# Antibody Fv design against an XRE family transcriptional regulator

Target, an XRE family transcriptional regulator or one domain of it: MAKQMTFKDLYLREKEKPTPAQSFIEDIAELTKRSANTVRMWLQGKQTPDALAQSLIAEKFDIDVSTLFPEN

Starting Fv, with heavy chain (HC) and light chain (LC) each numbered sequentially: VH: QVQLVQSGSELKKPGASVKVSCKASEYTFTKHLMNWVKQAPGQGFEWMGWILPSLGKPTYAQGFTGRFVFSLDTSVSTAYLQISSLKAEDTATYYCANIRGGPLAYWGQGTTVTVSS VL: DVVMTQTPPSLPVNPGEPASISCRSSQSIPKYSYPLILHWYLQKPGQSPQLLIYKISNRASGVPDRFSGSGSGTDFTLKISWVEAEDVGVYFCSQDRALSYTFGGGTKLEIK

Predicted starting complex, target first:
């Protein structure tokens, strides 16, 4: 018989599920073929997406590139 | 209204090449991906990939990385699909299409390529 | 690859009757994925496809309110509350994860 799930095990399983913000980061990472850490760097302002990444994000959300990335 | 107008249907022999055009109007050509989609007779759709006009950068779906080439002429807002070494299995209607926020919102009228001996 | 499976492949319906088309994905479409990635198209005879329903449940411009979409996870449904002659054609679901598209095999709606 497999070991039964404790209350803490149940909590840890639920904690591992992505939050909406984590899901957004993973979706952008998949779209742009970059790591989740790279996307976090973009959100923190430590790096800027290249022109291709900016265009793909703009297409996905149907928002003008200059609106999404106004410093560029 | 966004319009995507494709070139006329083609009858080709195996081994030939074909170049389908898709002329875009009523939007800024360089701001949106141009997608290509294949529909074999009586069948559903296969997404072939897209090209980003601002960078001229194509991406091909699996199965379309060989004989298929996407290209552009931004001066006339036109995208091209070239298929070389045509095979009978290339017989299909080919569509260009634009994305708007996820879905393929605007489609060309389709170009039927028939490959027969 | 995300495989989209539609049922039924053919759907004969009398005018005025309801219709229901099912689409199942091989991978769960996350509740929180932004934007929602499940869409429906209609290809009327001799025409190119047109967007019918986007992001599971939103009707495209000009689509009558007798069309509705629903679903979550792996199971999605397009409903027509009553069928009219102009509804004939082939209905396709699709998904667009990472702007890469896969389509269901289609459901041909016919008037009996």
């Amino acid at each position: 018989m497999a070991k039964q799930m404790t209350f803490k095990d149940l909590y840890l399983r639920e904690k591992e599920k992505p939050t909406p913000a984590q899901s957004f980061i993973e979706d952008i990472a998949e779209l742009t073929k970059r790591s989740a850490n790279t996307v976090r760097m973009w959100l923190q302002g430590k790096q800027t997406p290249d022109a291709l990444a900016q265009s793909l994000i703009a297409e996905k959300f149907d928002i003008d590139v200059s609106t999404l990335f106004p410093e560029n | 209204q966004v319009q995507l107008v494709q070139s006329g249907s083609e009858l080709k022999k195996p081994g030939a090449s074909v170049k389908v055009s898709c002329k875009a109007s009523e939007y800024t050509f360089t701001k949106h991906l141009m997608n290509w989609v294949k529909q074999a007779p009586g069948q559903g759709f296969e997404w072939m990939g897209w090209i980003l006009p601002s960078l001229g950068k194509p991406t091909y779906a699996q199965g379309f990385t060989g004989r298929f080439v996407f290209s552009l002429d931004t001066s006339v807002s036109t995208a091209y699909l070239q298929i070389s070494s045509l095979k009978a299995e290339d017989t299909a209607t080919y569509y260009c299409a634009n994305i708007r926020g996820g879905p393929l919102a605007y489609w060309g009228q389709g170009t039927t390529v028939t490959v027969s001996s | 690859d995300v495989v989209m499976t539609q049922t039924p492949p053919s759907l004969p319906v009398n005018p005025g009757e309801p219709a229901s088309i099912s689409c199942r994905s091989s991978q769960s479409i996350p509740k929180y994925s932004y934007p929602l990635i499940l869409h429906w198209y209609l290809q009327k005879p001799g025409q190119s496809p047109q967007l019918l329903i986007y992001k599971i449940s939103n009707r495209a411009s000009g689509v009558p309110d007798r069309f509705s979409g629903s679903g979550s996870g792996t199971d999605f449904t397009l409903k027509i509350s009553w069928v009219e002659a102009e509804d004939v054609g082939v209905y396709f679901c699709s998904q667009d994860r990472a702007l890469s598209y896969t389509f269901g095999g289609g459901t041909k709606l016919e008037i009996k």

All structures and binding changes below came from computational predictions rather than measurements.

## Round 1: HC L33R, LC Y34I, LC P35Y

The starting Fv was the first template, the best design so far against which each variant was compared. HC Leu33 packed on target Leu56 and Glu59, with a backbone hydrogen bond to Glu59. LC Tyr34 touched target Phe61, and LC Pro35 touched Lys60 and Phe61.

The triple variant was predicted to bind far less strongly and had no reliable pose. Putting a charge at a packed leucine may have been costly, but the three effects could not be separated.

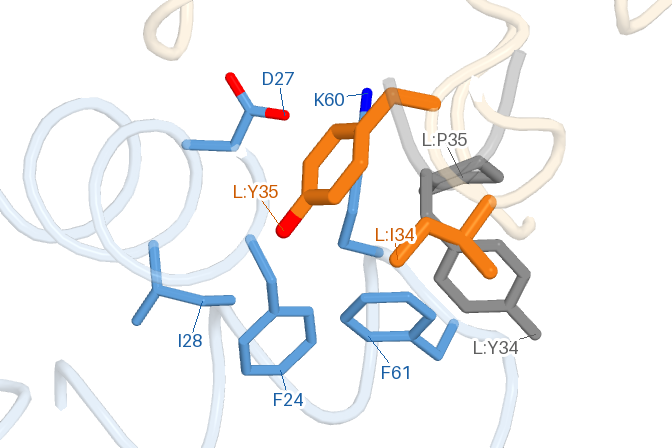
LC Y34I and P35Y near target Phe24, Asp27, Ile28, Lys60 and Phe61, with old side chains gray, new ones orange and target residues blue. Each close-up shows one of several predicted models, with close polar atoms joined by dashes; the discussion ignores those that don't recur across predictions.

## Round 2: HC L55M, HC G101K, LC A98P

HC Leu55 rested on target Ala51 and Leu52, HC Gly101 shared a backbone hydrogen bond with target Glu59, and LC Ala98 touched target Glu30.

These mutations made the Fv a much looser predicted binder, with no dependable placement. Losing glycine or adding proline could have distorted either CDR3, though neither change was tested alone.

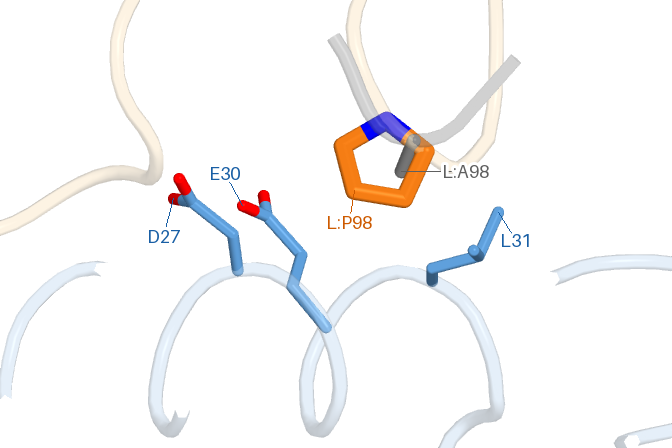
LC A98P laid onto the template's pose, near target Asp27, Glu30 and Leu31.

## Round 3: LC L99W

LC Leu99, in CDR-L3, packed against target Leu31, Glu59 and Lys60.

With L99W applied, predicted binding went down, and the pose became uncertain. The indole was probably too bulky for the space between these helical residues.

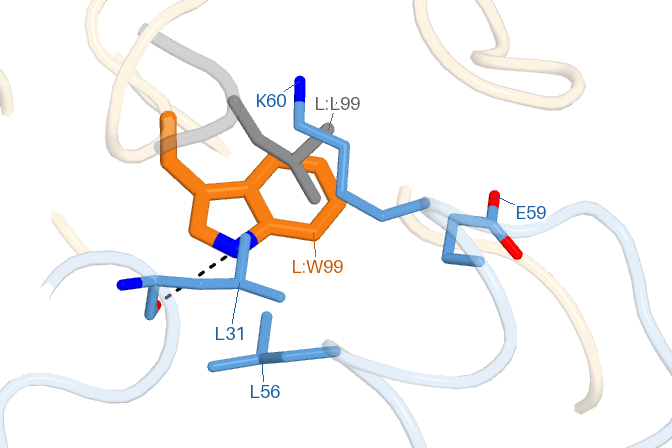
LC L99W among target Leu31, Leu56, Glu59 and Lys60.

## Round 4: HC R100N

HC Arg100, in CDR-H3, lay against Asp62 in a target loop.

The R100N variant was expected to bind less strongly, and no clear pose emerged. Asparagine lacks the length and positive charge that may have suited this acidic spot.

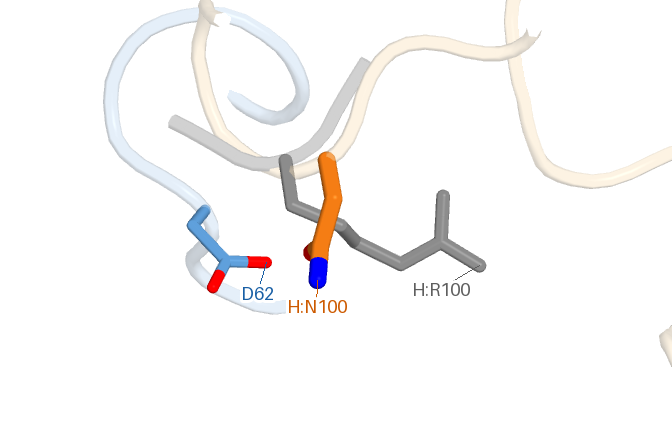
HC R100N beside target Asp62.

## Round 5: LC P35W

LC Pro35, in CDR-L1, contacted target Lys60 and Phe61.

P35W left the Fv neither tighter nor looser in the prediction. Tryptophan kept Phe61 and traded Lys60 for target Asp27, so the site appeared to accept bulk without rewarding it.

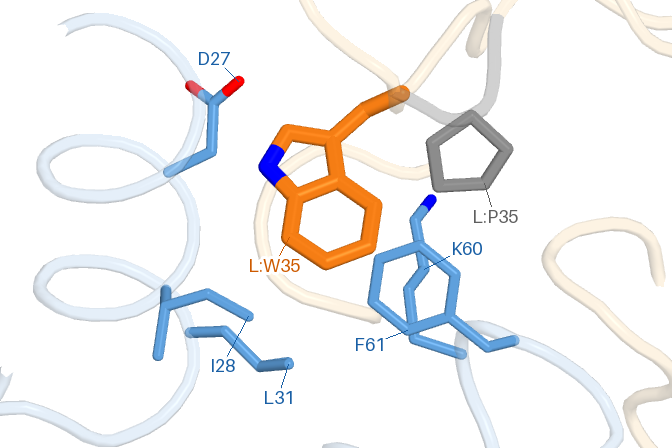
LC P35W near target Asp27, Ile28, Leu31, Lys60 and Phe61.

## Round 6: HC K57E, LC P35I, LC L36T

HC Lys57 packed on target Leu52, and LC Pro35 on target Lys60 and Phe61. LC Leu36 had no consistent partner.

With all three applied, predicted binding went up, and this variant became the template. LC Ile35 packed on target Asp27, Glu30, Leu31 and Lys60, and its backbone hydrogen-bonded to Lys60. HC Glu57 and LC Thr36 made no lasting contact.

Nearby, LC Ala98 moved from target Glu30 to Leu31, and LC Arg97 lost its packing on Glu30. Target Leu56 exchanged HC Leu33 for LC Leu99, while HC Trp50 reached target Leu52. Isoleucine's broader packing was a plausible cause of the gain, but was not isolated.

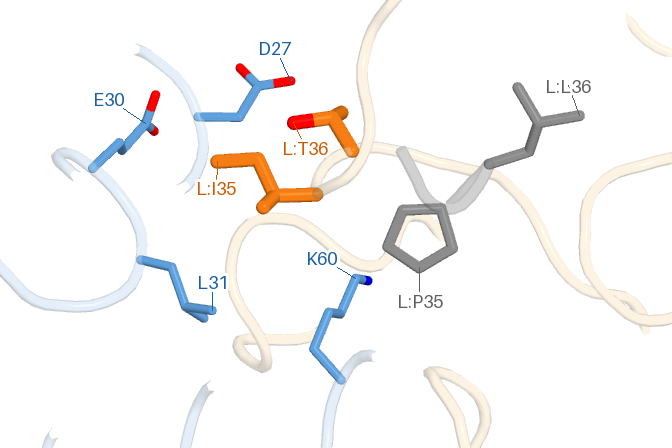
LC P35I and L36T near target Asp27, Glu30, Leu31 and Lys60, with the old binder laid onto the new pose.

## Round 7: HC G101A, LC I35T, LC L99P

HC Gly101 held its backbone bond to target Glu59. LC Ile35 spanned target Asp27, Glu30, Leu31 and Lys60, and LC Leu99 packed on target Leu31, Leu56 and Lys60.

This variant was modelled as binding far less strongly, without a trustworthy pose. Shrinking two hydrophobic side chains while constraining both CDR3 backbones offered several possible causes.

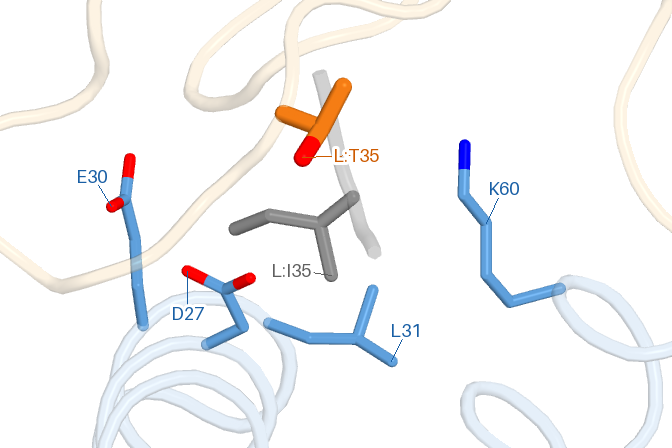
LC I35T laid onto the template's pose, near target Asp27, Glu30, Leu31 and Lys60.

## Round 8: HC P58T

HC Pro58, in CDR-H2, had no regular contact with the target.

P58T made the Fv a tighter predicted binder and was carried forward. Thr58 did not engage the target either, but HC Glu57 now packed on target Leu52 and HC Leu33 regained target Leu56. HC Trp50 lost target Leu52, and the HC Gly101 backbone bond disappeared. The effect was presumably indirect, with removal of the proline letting the loop settle differently.

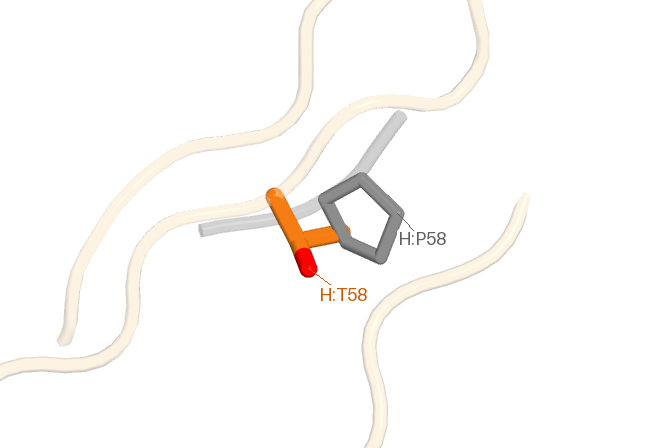
HC P58T, with no target residue close enough to draw.

## Round 9: HC L52T, LC Y34I, LC R97Y

HC Leu52 packed on target Ser55. LC Tyr34 by now covered target Ser23, Phe24, Asp27 and Phe61, with a backbone hydrogen bond to Asp27. LC Arg97 formed a salt bridge with target Glu30.

With these mutations, computed binding fell sharply. HC Thr52 only grazed target Leu52, LC Ile34 traded target Ser23 for Ile28, and LC Tyr97 packed on and hydrogen-bonded to Glu30. The HC Gly101 bond returned, but HC Lys31 lost its salt bridge to target Asp64 and LC Leu99 left target Leu56. Losing both ion pairs may have mattered, though no single mutation could be blamed.

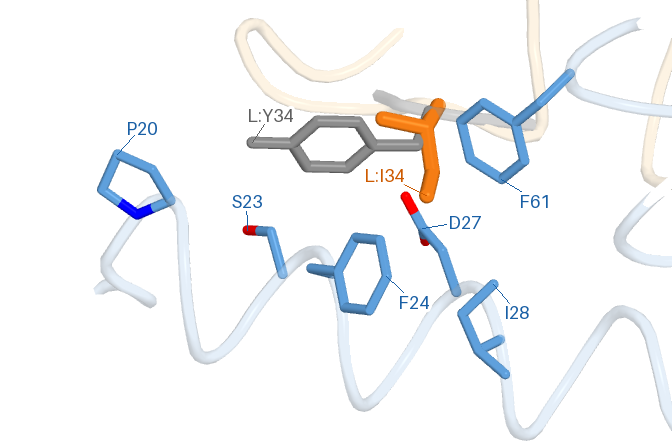
LC Y34I near target Pro20, Ser23, Phe24, Asp27, Ile28 and Phe61.

## Round 10: HC H32N

HC His32, in CDR-H1, both packed on and hydrogen-bonded to target Glu59.

The H32N variant was predicted to bind less strongly. Asparagine kept the hydrogen bond but not the packing. The salt bridge from HC Lys31 to target Asp64 was also lost, as was LC Leu99's contact with target Leu56. The ring probably helped seat the loop in a way a hydrogen bond alone could not.

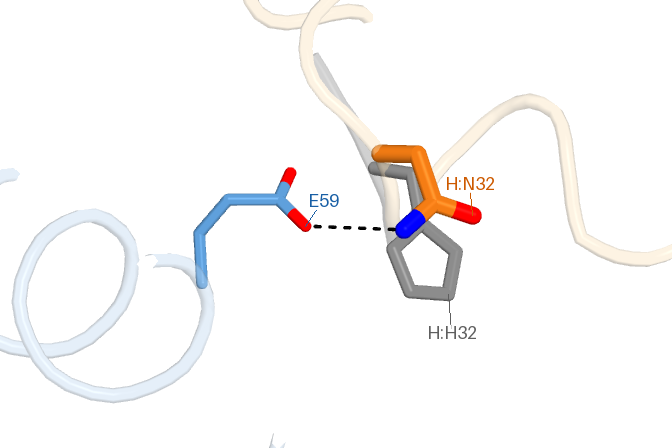
HC H32N beside target Glu59.

## Round 11: LC L99R

LC Leu99 sat among target Leu31, Leu56, Glu59 and Lys60.

L99R gave a looser predicted binder than the template. Arginine packed on target Leu31 and Lys33 and hydrogen-bonded to the Leu31 backbone. LC Ala98 shifted from Leu31 to target Glu30 and gained a backbone bond to Lys60, while HC Leu33 lost Leu56. Leaving leucine's niche and approaching the like charge of Lys33 probably outweighed the new bonds.

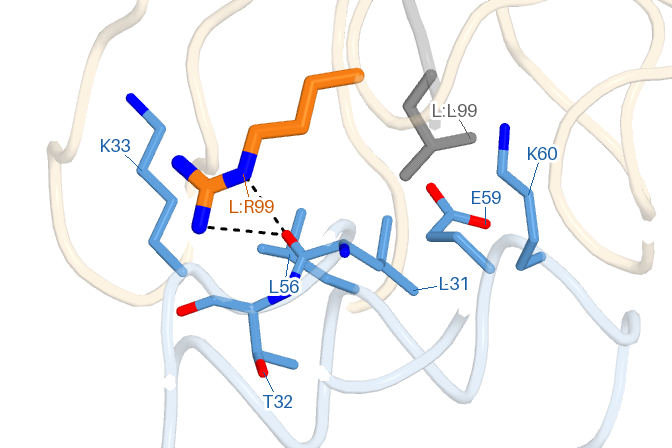
LC L99R near target Leu31, Thr32, Lys33, Leu56, Glu59 and Lys60.

## Round 12: HC G102S

HC Gly102, in CDR-H3, only brushed target Lys60.

With G102S applied, predicted binding stayed about flat, so the template was kept. Serine hydrogen-bonded to Lys60, perhaps gaining little over the bonds both groups could make with water.

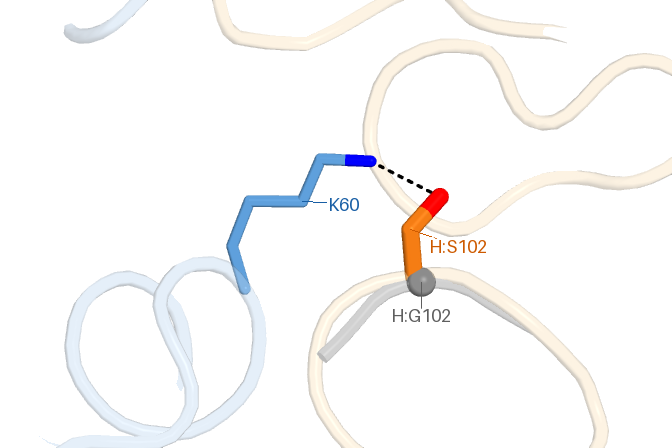
HC G102S beside target Lys60.

## Round 13: LC Y32F

LC Tyr32 made marginal contact with target Ser23 and Asp27.

The Y32F variant was expected to bind about as strongly as the template and was not adopted. Phenylalanine packed on target Pro20, and the hydroxyl seemed dispensable.

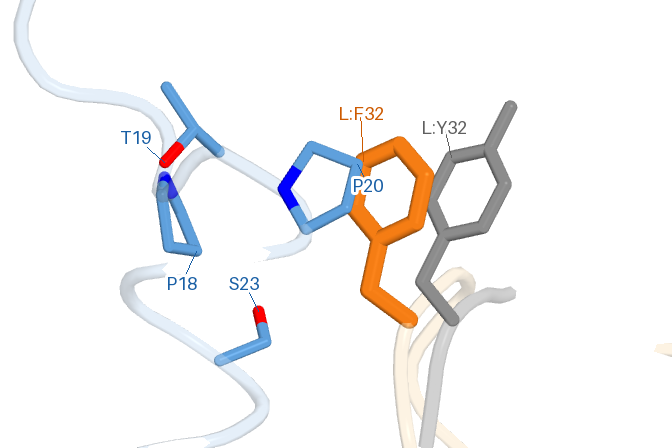
LC Y32F near target Pro18, Thr19, Pro20 and Ser23.

## Round 14: HC R100Y, LC Y34E, LC I35E

HC Arg100 lightly touched target Asp62. LC Tyr34 and Ile35 together covered target Ser23, Phe24, Asp27, Glu30, Leu31, Lys60 and Phe61.

The combination made the Fv a far looser predicted binder, with no convincing pose. Two glutamates near Asp27 and Glu30 could have replaced packing with repulsion, although the loss of Arg100 may also have contributed.

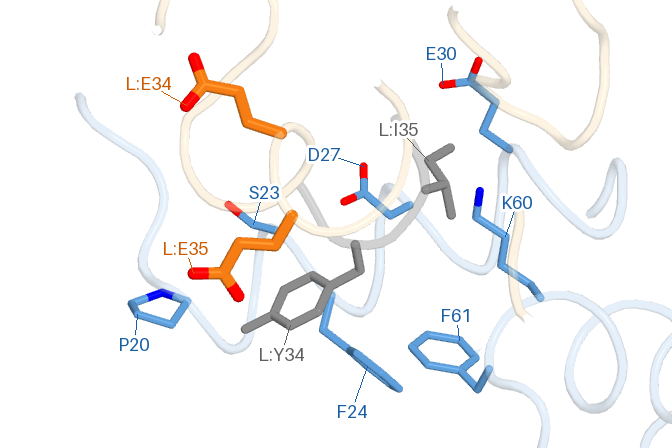
LC Y34E and I35E laid onto the template's pose, near target Pro20, Ser23, Phe24, Asp27, Glu30, Lys60 and Phe61.

## Round 15: LC K31P

LC Lys31, in CDR-L1, had no persistent target contact.

With K31P applied, computed binding hardly moved, and the template stood. Proline found no partner either, suggesting a tolerant position outside the interface.

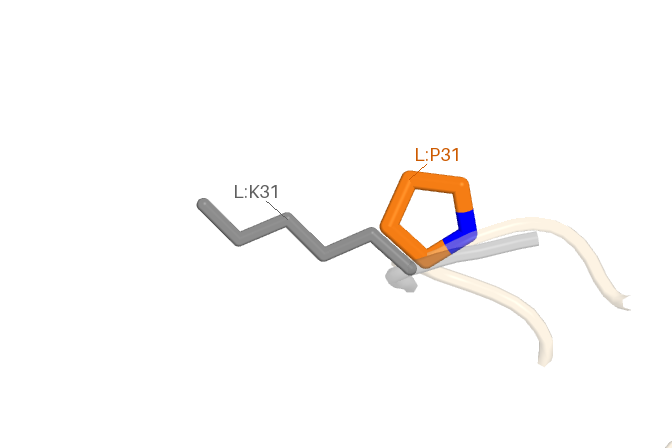
LC K31P, with no target residue close enough to draw.

## Round 16: LC I37D

LC Ile37, also in CDR-L1, made no stable contact with the target.

The I37D variant was predicted to bind more strongly and became the template. Aspartate formed a salt bridge with target Lys60, while LC Ile35 lost its backbone bond to that residue. Turning an unengaged hydrophobic side chain into a countercharge likely explained the gain.

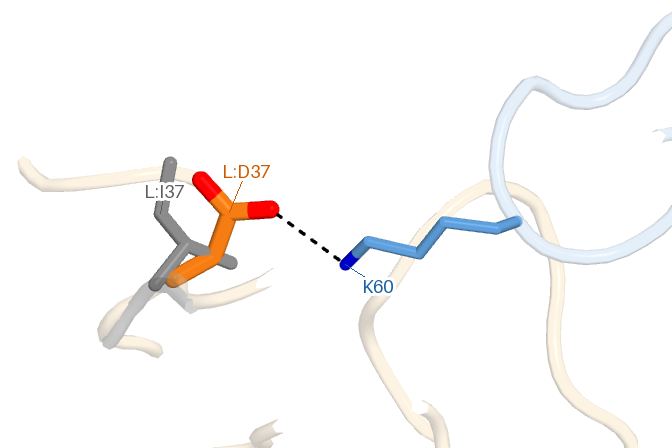
LC I37D beside target Lys60.

## Round 17: LC L99E

LC Leu99 still packed on target Leu31, Leu56, Glu59 and Lys60.

L99E made the Fv a much looser binder in the prediction. Glutamate kept Leu31 and Lys60 and hydrogen-bonded to the Lys60 backbone, but lost Leu56 and Glu59. The LC Asp37 salt bridge also broke. Taken with the tryptophan and arginine variants, this suggested a site suited to a medium-sized nonpolar side chain.

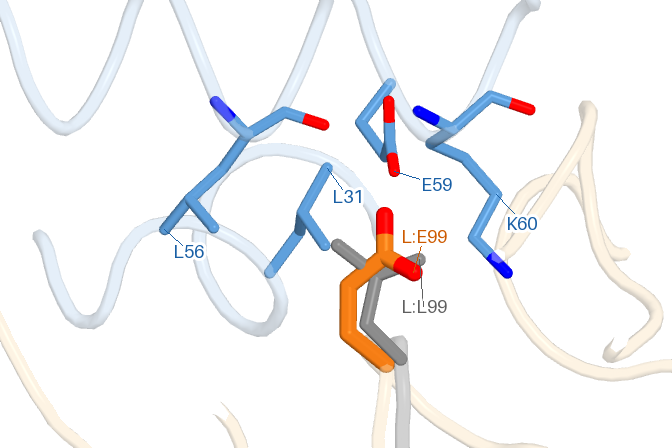
LC L99E among target Leu31, Leu56, Glu59 and Lys60.

## Round 18: HC L52F

HC Leu52, in CDR-H2, packed on target Ser55.

With L52F applied, predicted binding went down. Phenylalanine reached target Ala51, Leu52 and Ser55, and HC Trp50 gained target Leu52. However, HC Leu55 lost both Ala51 and Leu52, and LC Leu99 lost target Glu59. The larger ring apparently displaced a neighbor that already covered this patch.

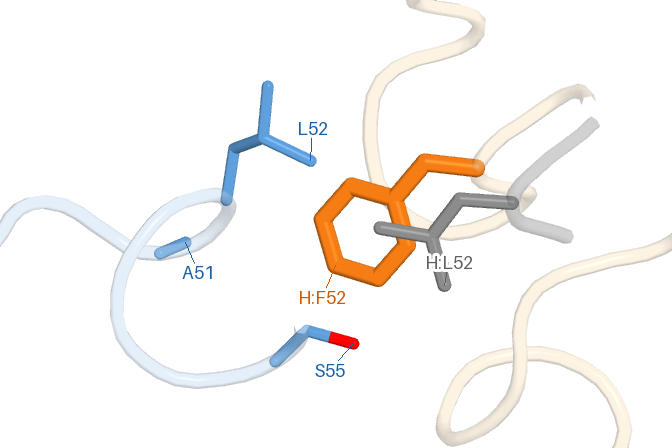
HC L52F near target Ala51, Leu52 and Ser55.

## Final design

The best design came from round 16 and carried HC K57E and P58T with LC P35I, L36T and I37D. It was predicted to bind far more strongly than the starting Fv, with a confidently modelled interface.

Final sequence: VH: QVQLVQSGSELKKPGASVKVSCKASEYTFTKHLMNWVKQAPGQGFEWMGWILPSLGETTYAQGFTGRFVFSLDTSVSTAYLQISSLKAEDTATYYCANIRGGPLAYWGQGTTVTVSS VL: DVVMTQTPPSLPVNPGEPASISCRSSQSIPKYSYITDLHWYLQKPGQSPQLLIYKISNRASGVPDRFSGSGSGTDFTLKISWVEAEDVGVYFCSQDRALSYTFGGGTKLEIK

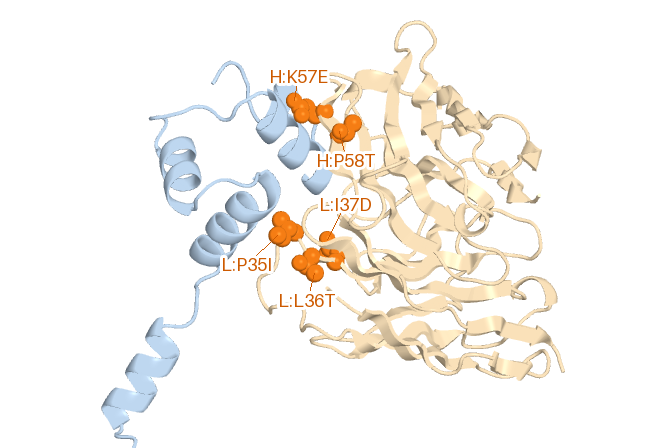
The final complex, with the target pale blue, the binder pale orange and side chains that differ from the start as orange spheres.

## What the predictions favored for this target

The predictions favored aliphatic packing on the target's helices. LC Leu99 linked target Leu31, Leu56, Glu59 and Lys60, with LC Ile35 and Ala98 also covering Leu31 and LC Tyr34 lying on Ser23, Phe24 and Asp27. HC Leu33 and Trp50 covered target Leu56, while HC Leu52 and Leu55 covered the patch at target Ala51, Leu52 and Ser55.

Around this packing, complementary charges were favored. LC Asp37 and Asp96 paired with target Lys60, LC Arg97 with target Glu30, and HC Lys31 with target Asp64. Histidine at HC 32 suited target Glu59 better than asparagine, and arginine did likewise at HC 100 near target Asp62. Outside the contacts, threonine was preferred to proline at HC 58.

The clearest things to avoid were charge or bulk at LC 99 and phenylalanine at HC 52. Replacing HC Gly101 or LC Tyr34 looked risky, but was only tried alongside other mutations. An added hydrogen bond or a larger contact patch did not by itself raise predicted binding.